# Mutating a minibinder against a Deinococcus acetyltransferase

The target was a GCN5-related N-acetyltransferase from Deinococcus.

Target sequence: MTDANVSIRLANDTDRDTVIRVFHDAGLDTDAALAEGTTYWVMERGGQAIGAIGLEHGDGASLLRGAAVVPQARQGGLGRRLVMSAINYAQGRGDRAIYMFSKGGDWGSFGFTQVPLAVVMGDIPDAPQIQAYRAKGERPGGTTWMRQLG

Starting minibinder sequence: MEFMIERLASLIRALEEMRGKIRKEEIVEDLKEFFYYYKYLDIPIDFDEVRRAVRREGFEREVAEAFEEAVDALEQ

Backbone model:
């Protein structure tokens, strides 16, 4: 069911610059994207990185961070594959929930429901994006979504 | 209720750290939204137990007052 030329793999230490470049090419402002305690995936086509997604880890729940496919490689379903890779990983860890912030789209068909930011703050207060909000007082953009996993 | 109370305490600690960065009205609103979420899910809330748990934590006056305001608004 997936494009046979496209694969997704966990990023390792040598992928740091590649992940940053993918986010930049996709138009994401992600200078702090590679926070410690964050897991990343790289989507490749023919050995070339064309997409990436990150997942921040809290205690028993996770928070998505950045999801991008470079413009010249975009086709239907690739972004969804990235998100599902992160969800499957969080489920495999035994997480109760996975959260995300999104400015667009209806994530209900993917099992997400809208929740208040306060719920995420209470559940995973030490996730890097929440720590940044705590430090600066600047609310994350977009709508907050949650998918129960456990 | 124990899960909710644990998360509430974490939320209030975070809001307490944010004093001076956000207004008291924002603190009250965040607390209301937290409780509203659980009420919306039809999860029963024992506000007497919640008040006792929060008082044991000894939060600072401004945040403790915001908590009481939020609970008073929702205890109907």
């Amino acid at each position: 069911m997936t494009d046979a030329n496209v694969s997704i793999r966990l990023a390792n230490d040598t992928d740091r610059d590649t992940v940053i470049r993918v986010f930049h090419d996709a138009g994401l402002d992600t200078d702090a994207a590679l926070a410690e305690g964050t897991t990343y995936w790289v989507m490749e086509r023919g050995g070339q990185a064309i997409g990436a997604i990150g997942l921040e880890h809290g205690d028993g729940a996770s928070l998505l961070r950045g999801a991008a496919v470079v413009p010249q490689a975009r086709q239907g379903g690739l972004g969804r594959r990235l998100v599902m890779s992160a969800i499957n990983y969080a489920q495999g860890r035994g997480d109760r929930a996975i959260y995300m912030f999104s400015k667009g789209g209806d994530w209900g068909s993917f099992g997400f429901t809208q929740v208040p930011l306060a719920v995420v703050m209470g559940d995973i207060p030490d996730a890097p994006q929440i720590q940044a909000y705590r430090a600066k007082g600047e609310r994350p953009g977009g709508t907050t979504w949650m998918r129960q996993l456990g | 209720m124990e899960f909710m109370i644990e998360r509430l305490a974490s939320l209030i600690r975070a809001l307490e750290e944010m004093r001076g960065k956000i207004r008291k009205e924002e603190i009250v609103e965040d607390l209301k939204e937290f409780f509203y979420y659980y009420k919306y899910l039809d999860i029963p809330i024992d506000f007497d137990e919640v008040r006792r748990a929060v008082r044991r934590e000894g939060f600072e006056r401004e945040v403790a007052e915001a908590f009481e305001e939020a609970v008073d608004a929702l205890e109907q």

All structures and outcomes here reflect how a structure prediction model saw the interface, and none was measured in a laboratory.

## R7Q/L11E/E17Q/E33S

The mutant R7Q/L11E/E17Q/E33S greatly underperformed the starting design in silico. On the binder's first helix, R7 and E17 had formed salt bridges with target D123 and R134, respectively, while L11 lay against target A118 and M121. On its second helix, E33 had touched target P116.

The mutant could not be placed reliably on the target. Removing salt bridges and putting a carboxylate on a nonpolar patch were both plausible causes, but their effects could not be separated. The starting design remained the template, the best design so far and the basis for the next mutant.

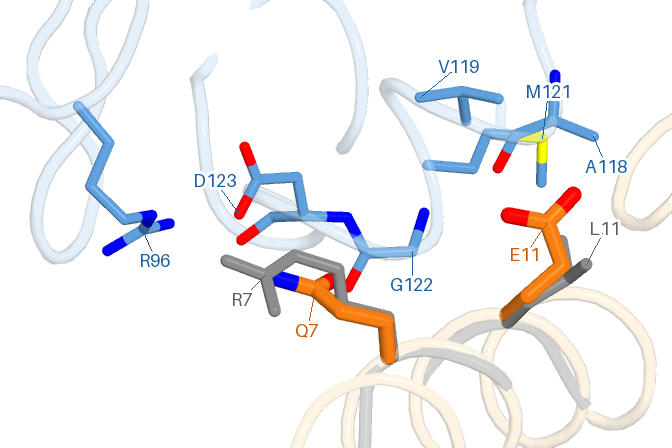
Binder mutations R7Q and L11E are overlaid on the earlier pose, with old side chains in gray, new ones in orange and target residues, including A118, M121 and D123, in blue. Only one of the repeated predictions is pictured each time, with dashes for its possible hydrogen bonds; the text counts only contacts that most of the models share.

## K21Y

K21Y also underperformed in silico by a wide margin. Binder K21, in the loop after the first helix, had rested against target A135 and K136. With tyrosine there, no dependable complex emerged. A rigid aromatic ring may have fitted this spot less readily than a flexible, charged lysine, and the template kept K21.

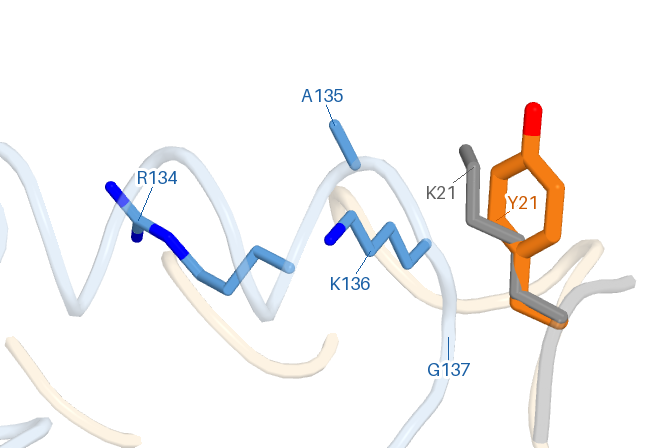
Binder mutation K21Y is shown beside target R134, A135, K136 and G137.

## L15I

With L15I, the binder severely underperformed the template in silico. Binder L15, in the first helix, had only grazed target M121, yet exchanging it for its isomer left the binding mode uncertain. So faint a contact did not explain the loss. Leucine was retained.

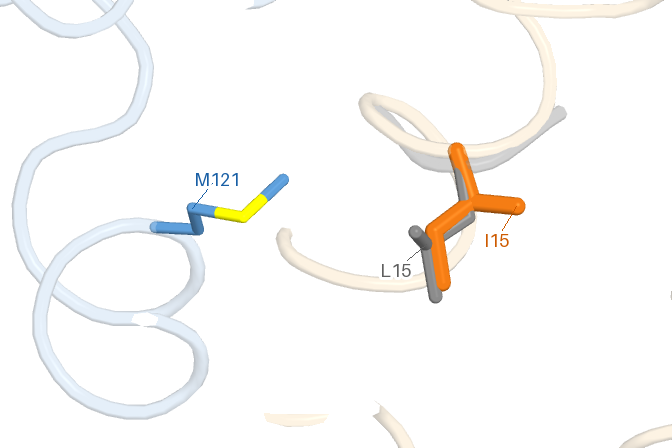
Binder mutation L15I is superimposed on the earlier pose near target M121.

## D30Y

The D30Y mutant greatly outperformed the template in silico. Binder D30, in the second helix, had formed a salt bridge with target R139. Tyrosine gave up the charge but hydrogen-bonded to the same arginine, packed against it, and also reached target L117, A118 and M121.

Tyrosine combines a broad nonpolar ring with a polar tip, which probably suited a site where hydrophobic residues lay next to an arginine. This mutant became the template.

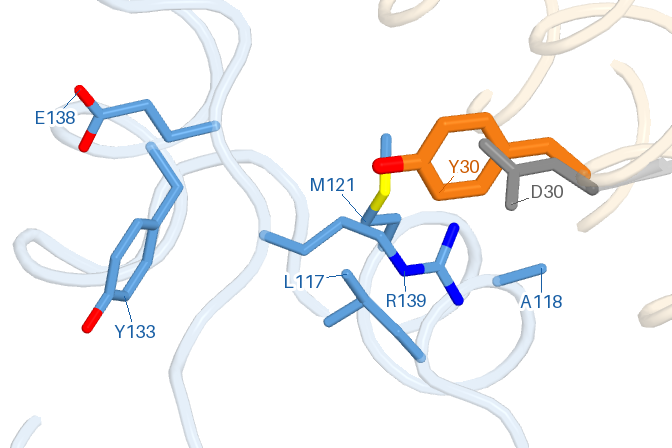
Binder mutation D30Y is shown among target L117, A118, M121, Y133 and R139.

## S10M/L11Y/A14M/E17H

Against the new template, S10M/L11Y/A14M/E17H underperformed heavily in silico. Along the binder's first helix, S10 had touched target G122, L11 had met target A118 and M121, and A14 and E17 had both contacted target R134. The mutant had no well-defined placement. Added bulk may have crowded this helical face, and histidine could not supply the negative charge for the salt bridge, but no single mutation could be blamed. The set was discarded.

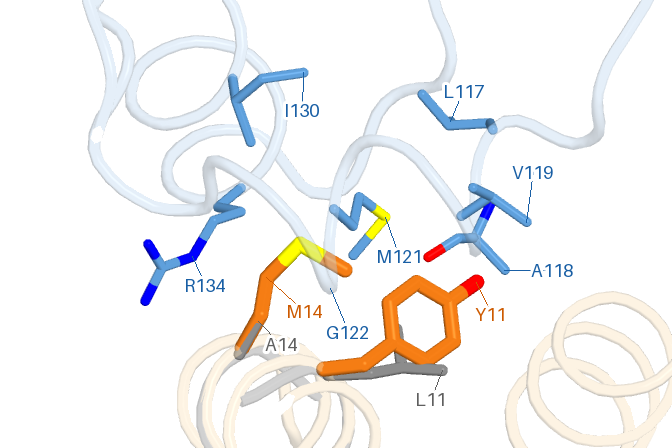
Binder mutations L11Y and A14M are overlaid on the earlier pose near target A118, M121, I130 and R134.

## R7F

R7F produced a mutant that far underperformed the template in silico. Binder R7 had packed against target G122 and D123 and formed a salt bridge with the latter, although it also lay near the like charge of target R96. Phenylalanine removed the possible repulsion along with the attraction, and no reliable pose was found. The salt bridge probably counted for more than the repulsion, and arginine stayed.

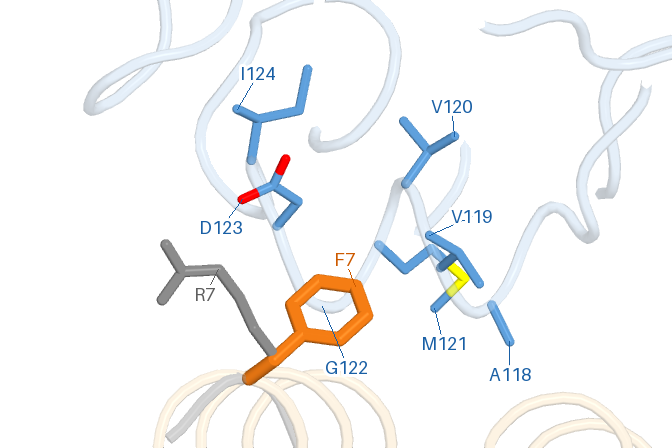
Binder mutation R7F is laid onto the earlier pose beside target residues A118 through I124.

## L11F/A14L/E33W/Y37I

In silico, L11F/A14L/E33W/Y37I underperformed by a large margin and was set aside. The mutations involved both contacting helices of the binder. In the first, L11 had met target A118 and M121, and A14 had met target R134. In the second, E33 had touched target P116, while Y37 covered target V115, P116 and V119.

No convincing arrangement was predicted for the mutant. Crowding by larger side chains or loss of the tyrosine's broad surface could have been responsible, but the combination gave no verdict on any one mutation.

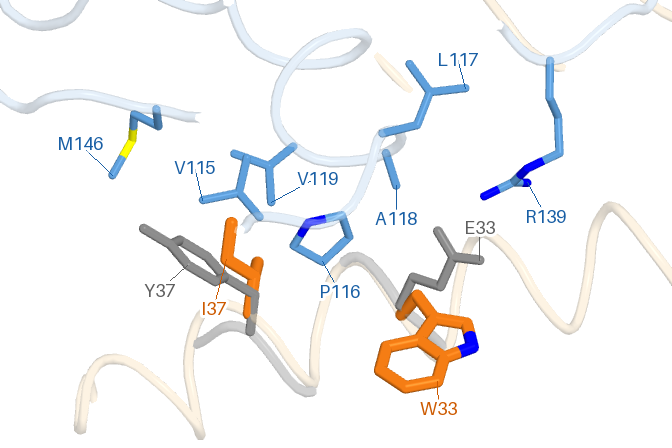
Binder mutations Y37I and E33W are superimposed on the earlier pose near target V115, P116, V119 and M146.

## L11M/A14L/Y30H/F34H

The combination L11M/A14L/Y30H/F34H likewise greatly underperformed in silico. Binder L11, Y30 and F34 had converged on target A118, with L11 and Y30 also touching target M121 and A14 resting on target R134. The mutant's position on the target was unresolved. Histidine is smaller and more polar than the aromatic residues it replaced, so it may have covered this nonpolar patch poorly, although the other mutations could also have contributed. The template was unchanged.

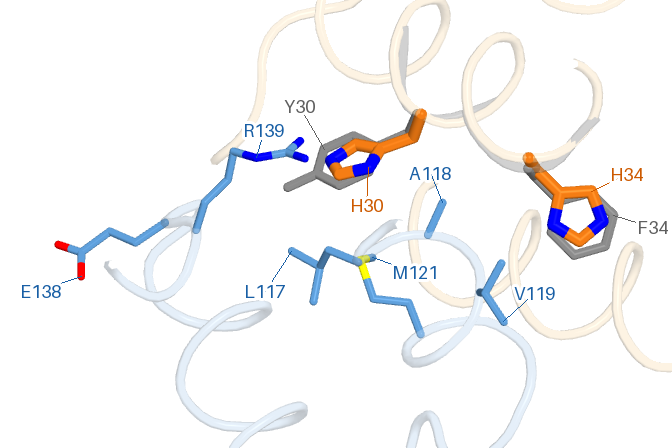
Binder mutations Y30H and F34H are overlaid on the earlier pose near target L117, A118, M121 and R139.

## L11I

On its own, L11I sharply underperformed the template in silico. Binder L11 had packed against target A118 and M121, whereas the isoleucine mutant gave no trustworthy pose. The two side chains share a size and a nonpolar character, but isoleucine branches closer to the backbone. The result suggested that shape mattered here as well as hydrophobicity, and leucine was kept.

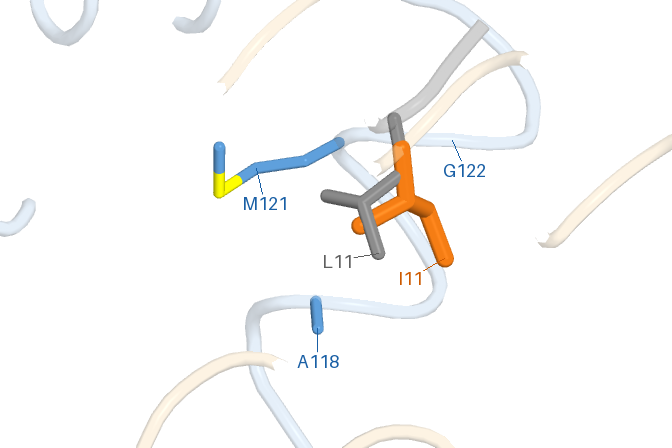
Binder mutation L11I is shown with target A118, M121 and G122.

## A14G

A14G caused the binder to underperform severely in silico and was dropped. The methyl group of binder A14 had touched target R134, and without it the complex could not be modelled with confidence. Glycine offers no side chain for packing and tends to destabilize helices, so either effect might have accounted for the loss.

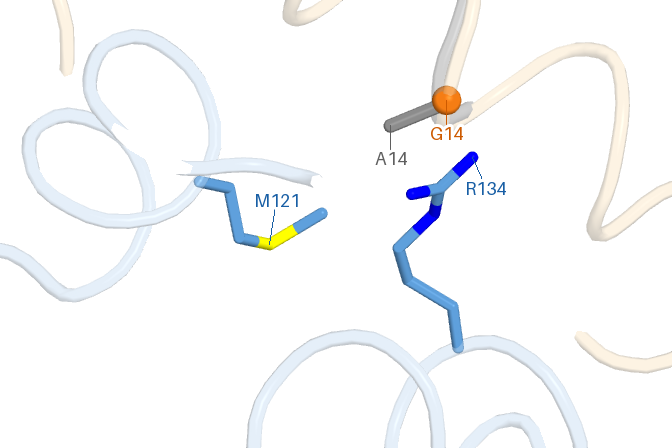
Binder mutation A14G is laid onto the earlier pose beside target M121 and R134.

## R7Q/A14H/E17K/K21Y

The mutant R7Q/A14H/E17K/K21Y far underperformed in silico. Binder R7 and E17 had paired with target D123 and R134, respectively. Binder A14 had also touched that arginine, and binder K21 had lain along target A135, K136 and G137.

No clear binding mode remained. Neutralizing one salt-bridge partner and reversing the charge of the other probably spoiled the electrostatic match, and K21Y had already been damaging alone in the starting design. None of these mutations was carried forward.

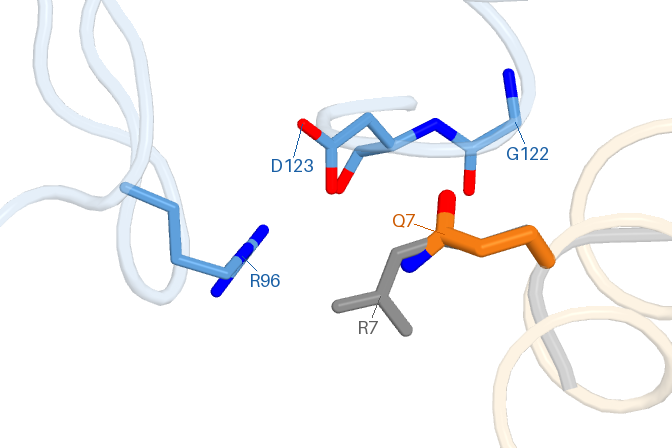
Binder mutation R7Q is superimposed on the earlier pose near target R96, G122 and D123.

## E17A

E17A underperformed the template in silico. Alanine at binder position 17 still packed against target R134 but could not form the glutamate's salt bridge. Elsewhere, binder K21 lost contact with target K136, and binder Y30 lost its hydrogen bond to target R139. A negative charge here thus appeared useful, though a pose was still predicted without it. The template retained E17.

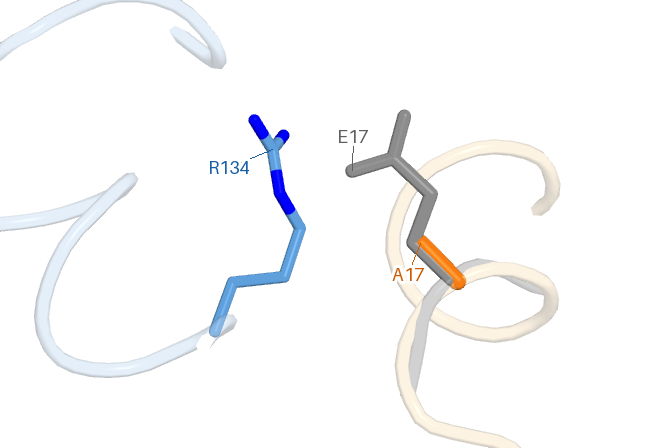
Binder mutation E17A is shown next to target R134.

## Y30S

With Y30S, the design underperformed in silico by a wide margin. Binder Y30 had packed against target L117, A118, M121 and R139 and hydrogen-bonded to the arginine, whereas serine made no consistent contact with the target. The binder shifted, and its K21 lost contact with target K136. A hydroxyl group was apparently of little use without the ring that gave it reach and supplied packing surface. Tyrosine stayed.

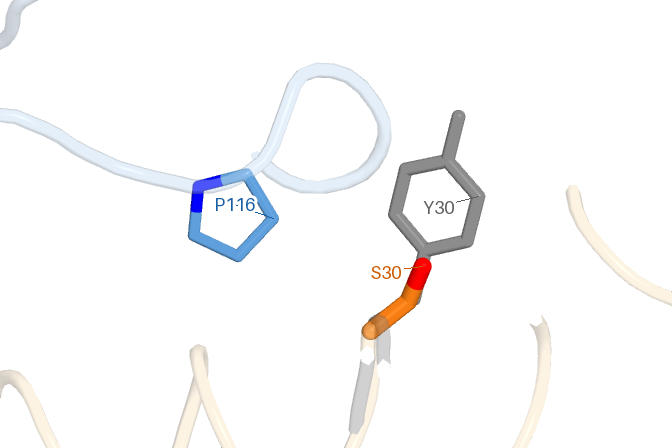
Binder mutation Y30S is shown near target P116, with the old binder laid onto the new pose.

## I22N

The loop mutation I22N greatly underperformed in silico and was not kept. Binder I22 had rested against target G137, and the asparagine mutant could not be positioned with any certainty. Glycine leaves its backbone open to close packing, which a nonpolar side chain may have provided better than an amide. An effect on the binder's own loop was also possible.

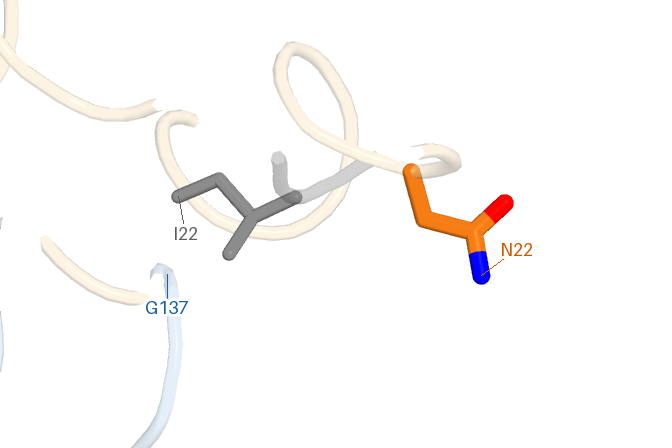
Binder mutation I22N is shown beside target G137.

## A14L

Made alone, A14L outperformed the template in silico. Binder A14 had touched only target R134. Leucine preserved that contact and extended to target M121 and I130, probably filling nonpolar space that alanine had left open. Binder K21 lost its contact with target K136, but the balance was favorable.

A14L had earlier appeared in two poorly performing combinations, which showed how accompanying mutations could conceal a useful one. The template now carried A14L/D30Y.

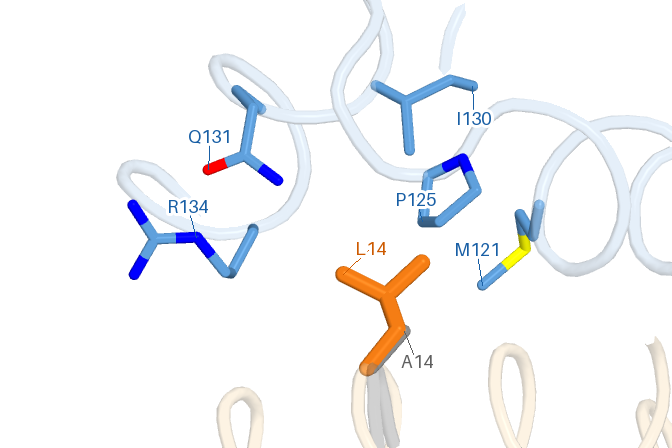
Binder mutation A14L is shown among target M121, P125, I130, Q131 and R134.

## F3Q/L14I/Y30V/F34V

Relative to this template, F3Q/L14I/Y30V/F34V underperformed heavily in silico. In the first helix, binder F3 had packed against target R96, but glutamine found no lasting partner. Binder I14 kept target M121 and R134 while losing I130. In the template, binder Y30 had packed against target L117, A118, M121 and Y133 and hydrogen-bonded to Y133 and R139; valine merely brushed this region. Binder V34 still met target A118.

Elsewhere, binder I22 gained contact with target G137, and binder E26 packed against and hydrogen-bonded to target Y133, but binder R7 and S10 lost their packing around target G122. Removal of the tyrosine was a likely contributor, given Y30S, although it was not isolated here. The mutant was discarded.

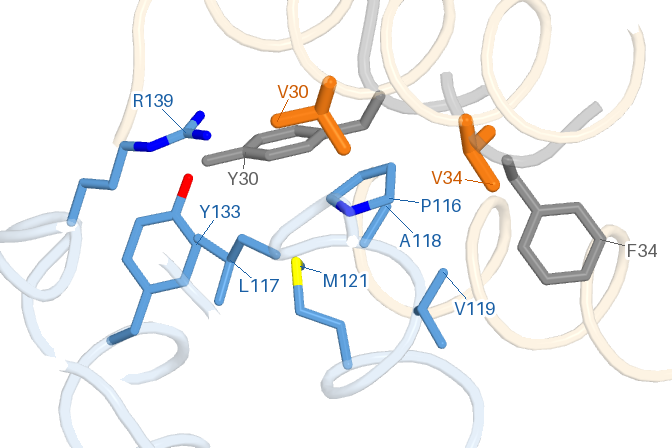
Binder mutations Y30V and F34V are shown with target L117, A118, M121, Y133 and R139.

## S10N/L14V/E17D/M18I

The mutant S10N/L14V/E17D/M18I outperformed the template in silico. All the mutations lay in the binder's first helix. N10 kept the serine's contact with target G122, added a hydrogen bond to its backbone, and reached target P125. Binder V14 retained target M121, I130 and R134 and also touched P125. Binder D17 preserved the salt bridge with target R134, and binder I18 met target Y133 and R134 as methionine had.

In addition, binder L15 now packed against target M121, and binder K21 exchanged target A135 for K136. Shorter side chains at binder positions 14, 17 and 18 may have let the helix settle more snugly, but the gain could be credited only to the whole set, which was carried forward.

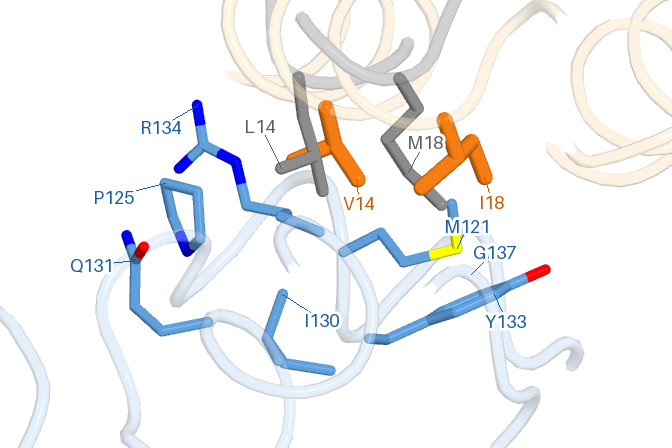
Binder mutations L14V and M18I are shown with target M121, P125, I130, Y133 and R134.

## The resulting design

The best design overall carried S10N/A14V/E17D/M18I/D30Y relative to the start. It far outperformed the starting design in silico, and its interface was predicted with confidence.

Final sequence: MEFMIERLANLIRVLEDIRGKIRKEEIVEYLKEFFYYYKYLDIPIDFDEVRRAVRREGFEREVAEAFEEAVDALEQ

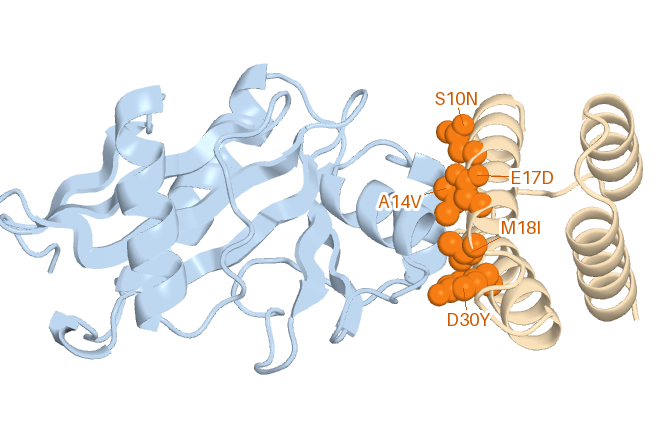
The whole final complex is shown with the target in pale blue, the binder in pale orange and the side chains that differ from the start as orange spheres.

## What the predictions favored

The predictions favored a binder that covered the nonpolar surface around target A118 and M121 while pairing with nearby charges. Tyrosine at binder position 30 gave the largest gain, combining ring packing with hydrogen bonds to target Y133 and R139 in the final complex. Binder position 14 favored an aliphatic side chain that reached target M121 and I130: leucine, or valine in the company of N10, D17 and I18.

The preferred charges were arginine at binder position 7, opposite target D123, and an acidic residue at position 17, opposite target R134. Binder L11 and F34 covered target A118, and binder E33 and Y37 lay over target P116, although positions 33, 34 and 37 were never mutated alone.

The predictions disfavored removing those charges, shrinking binder Y30, or placing glycine at position 14. They also argued against tyrosine at binder position 21, asparagine at 22, and even the seemingly conservative exchange of leucine for isoleucine at 11 or 15.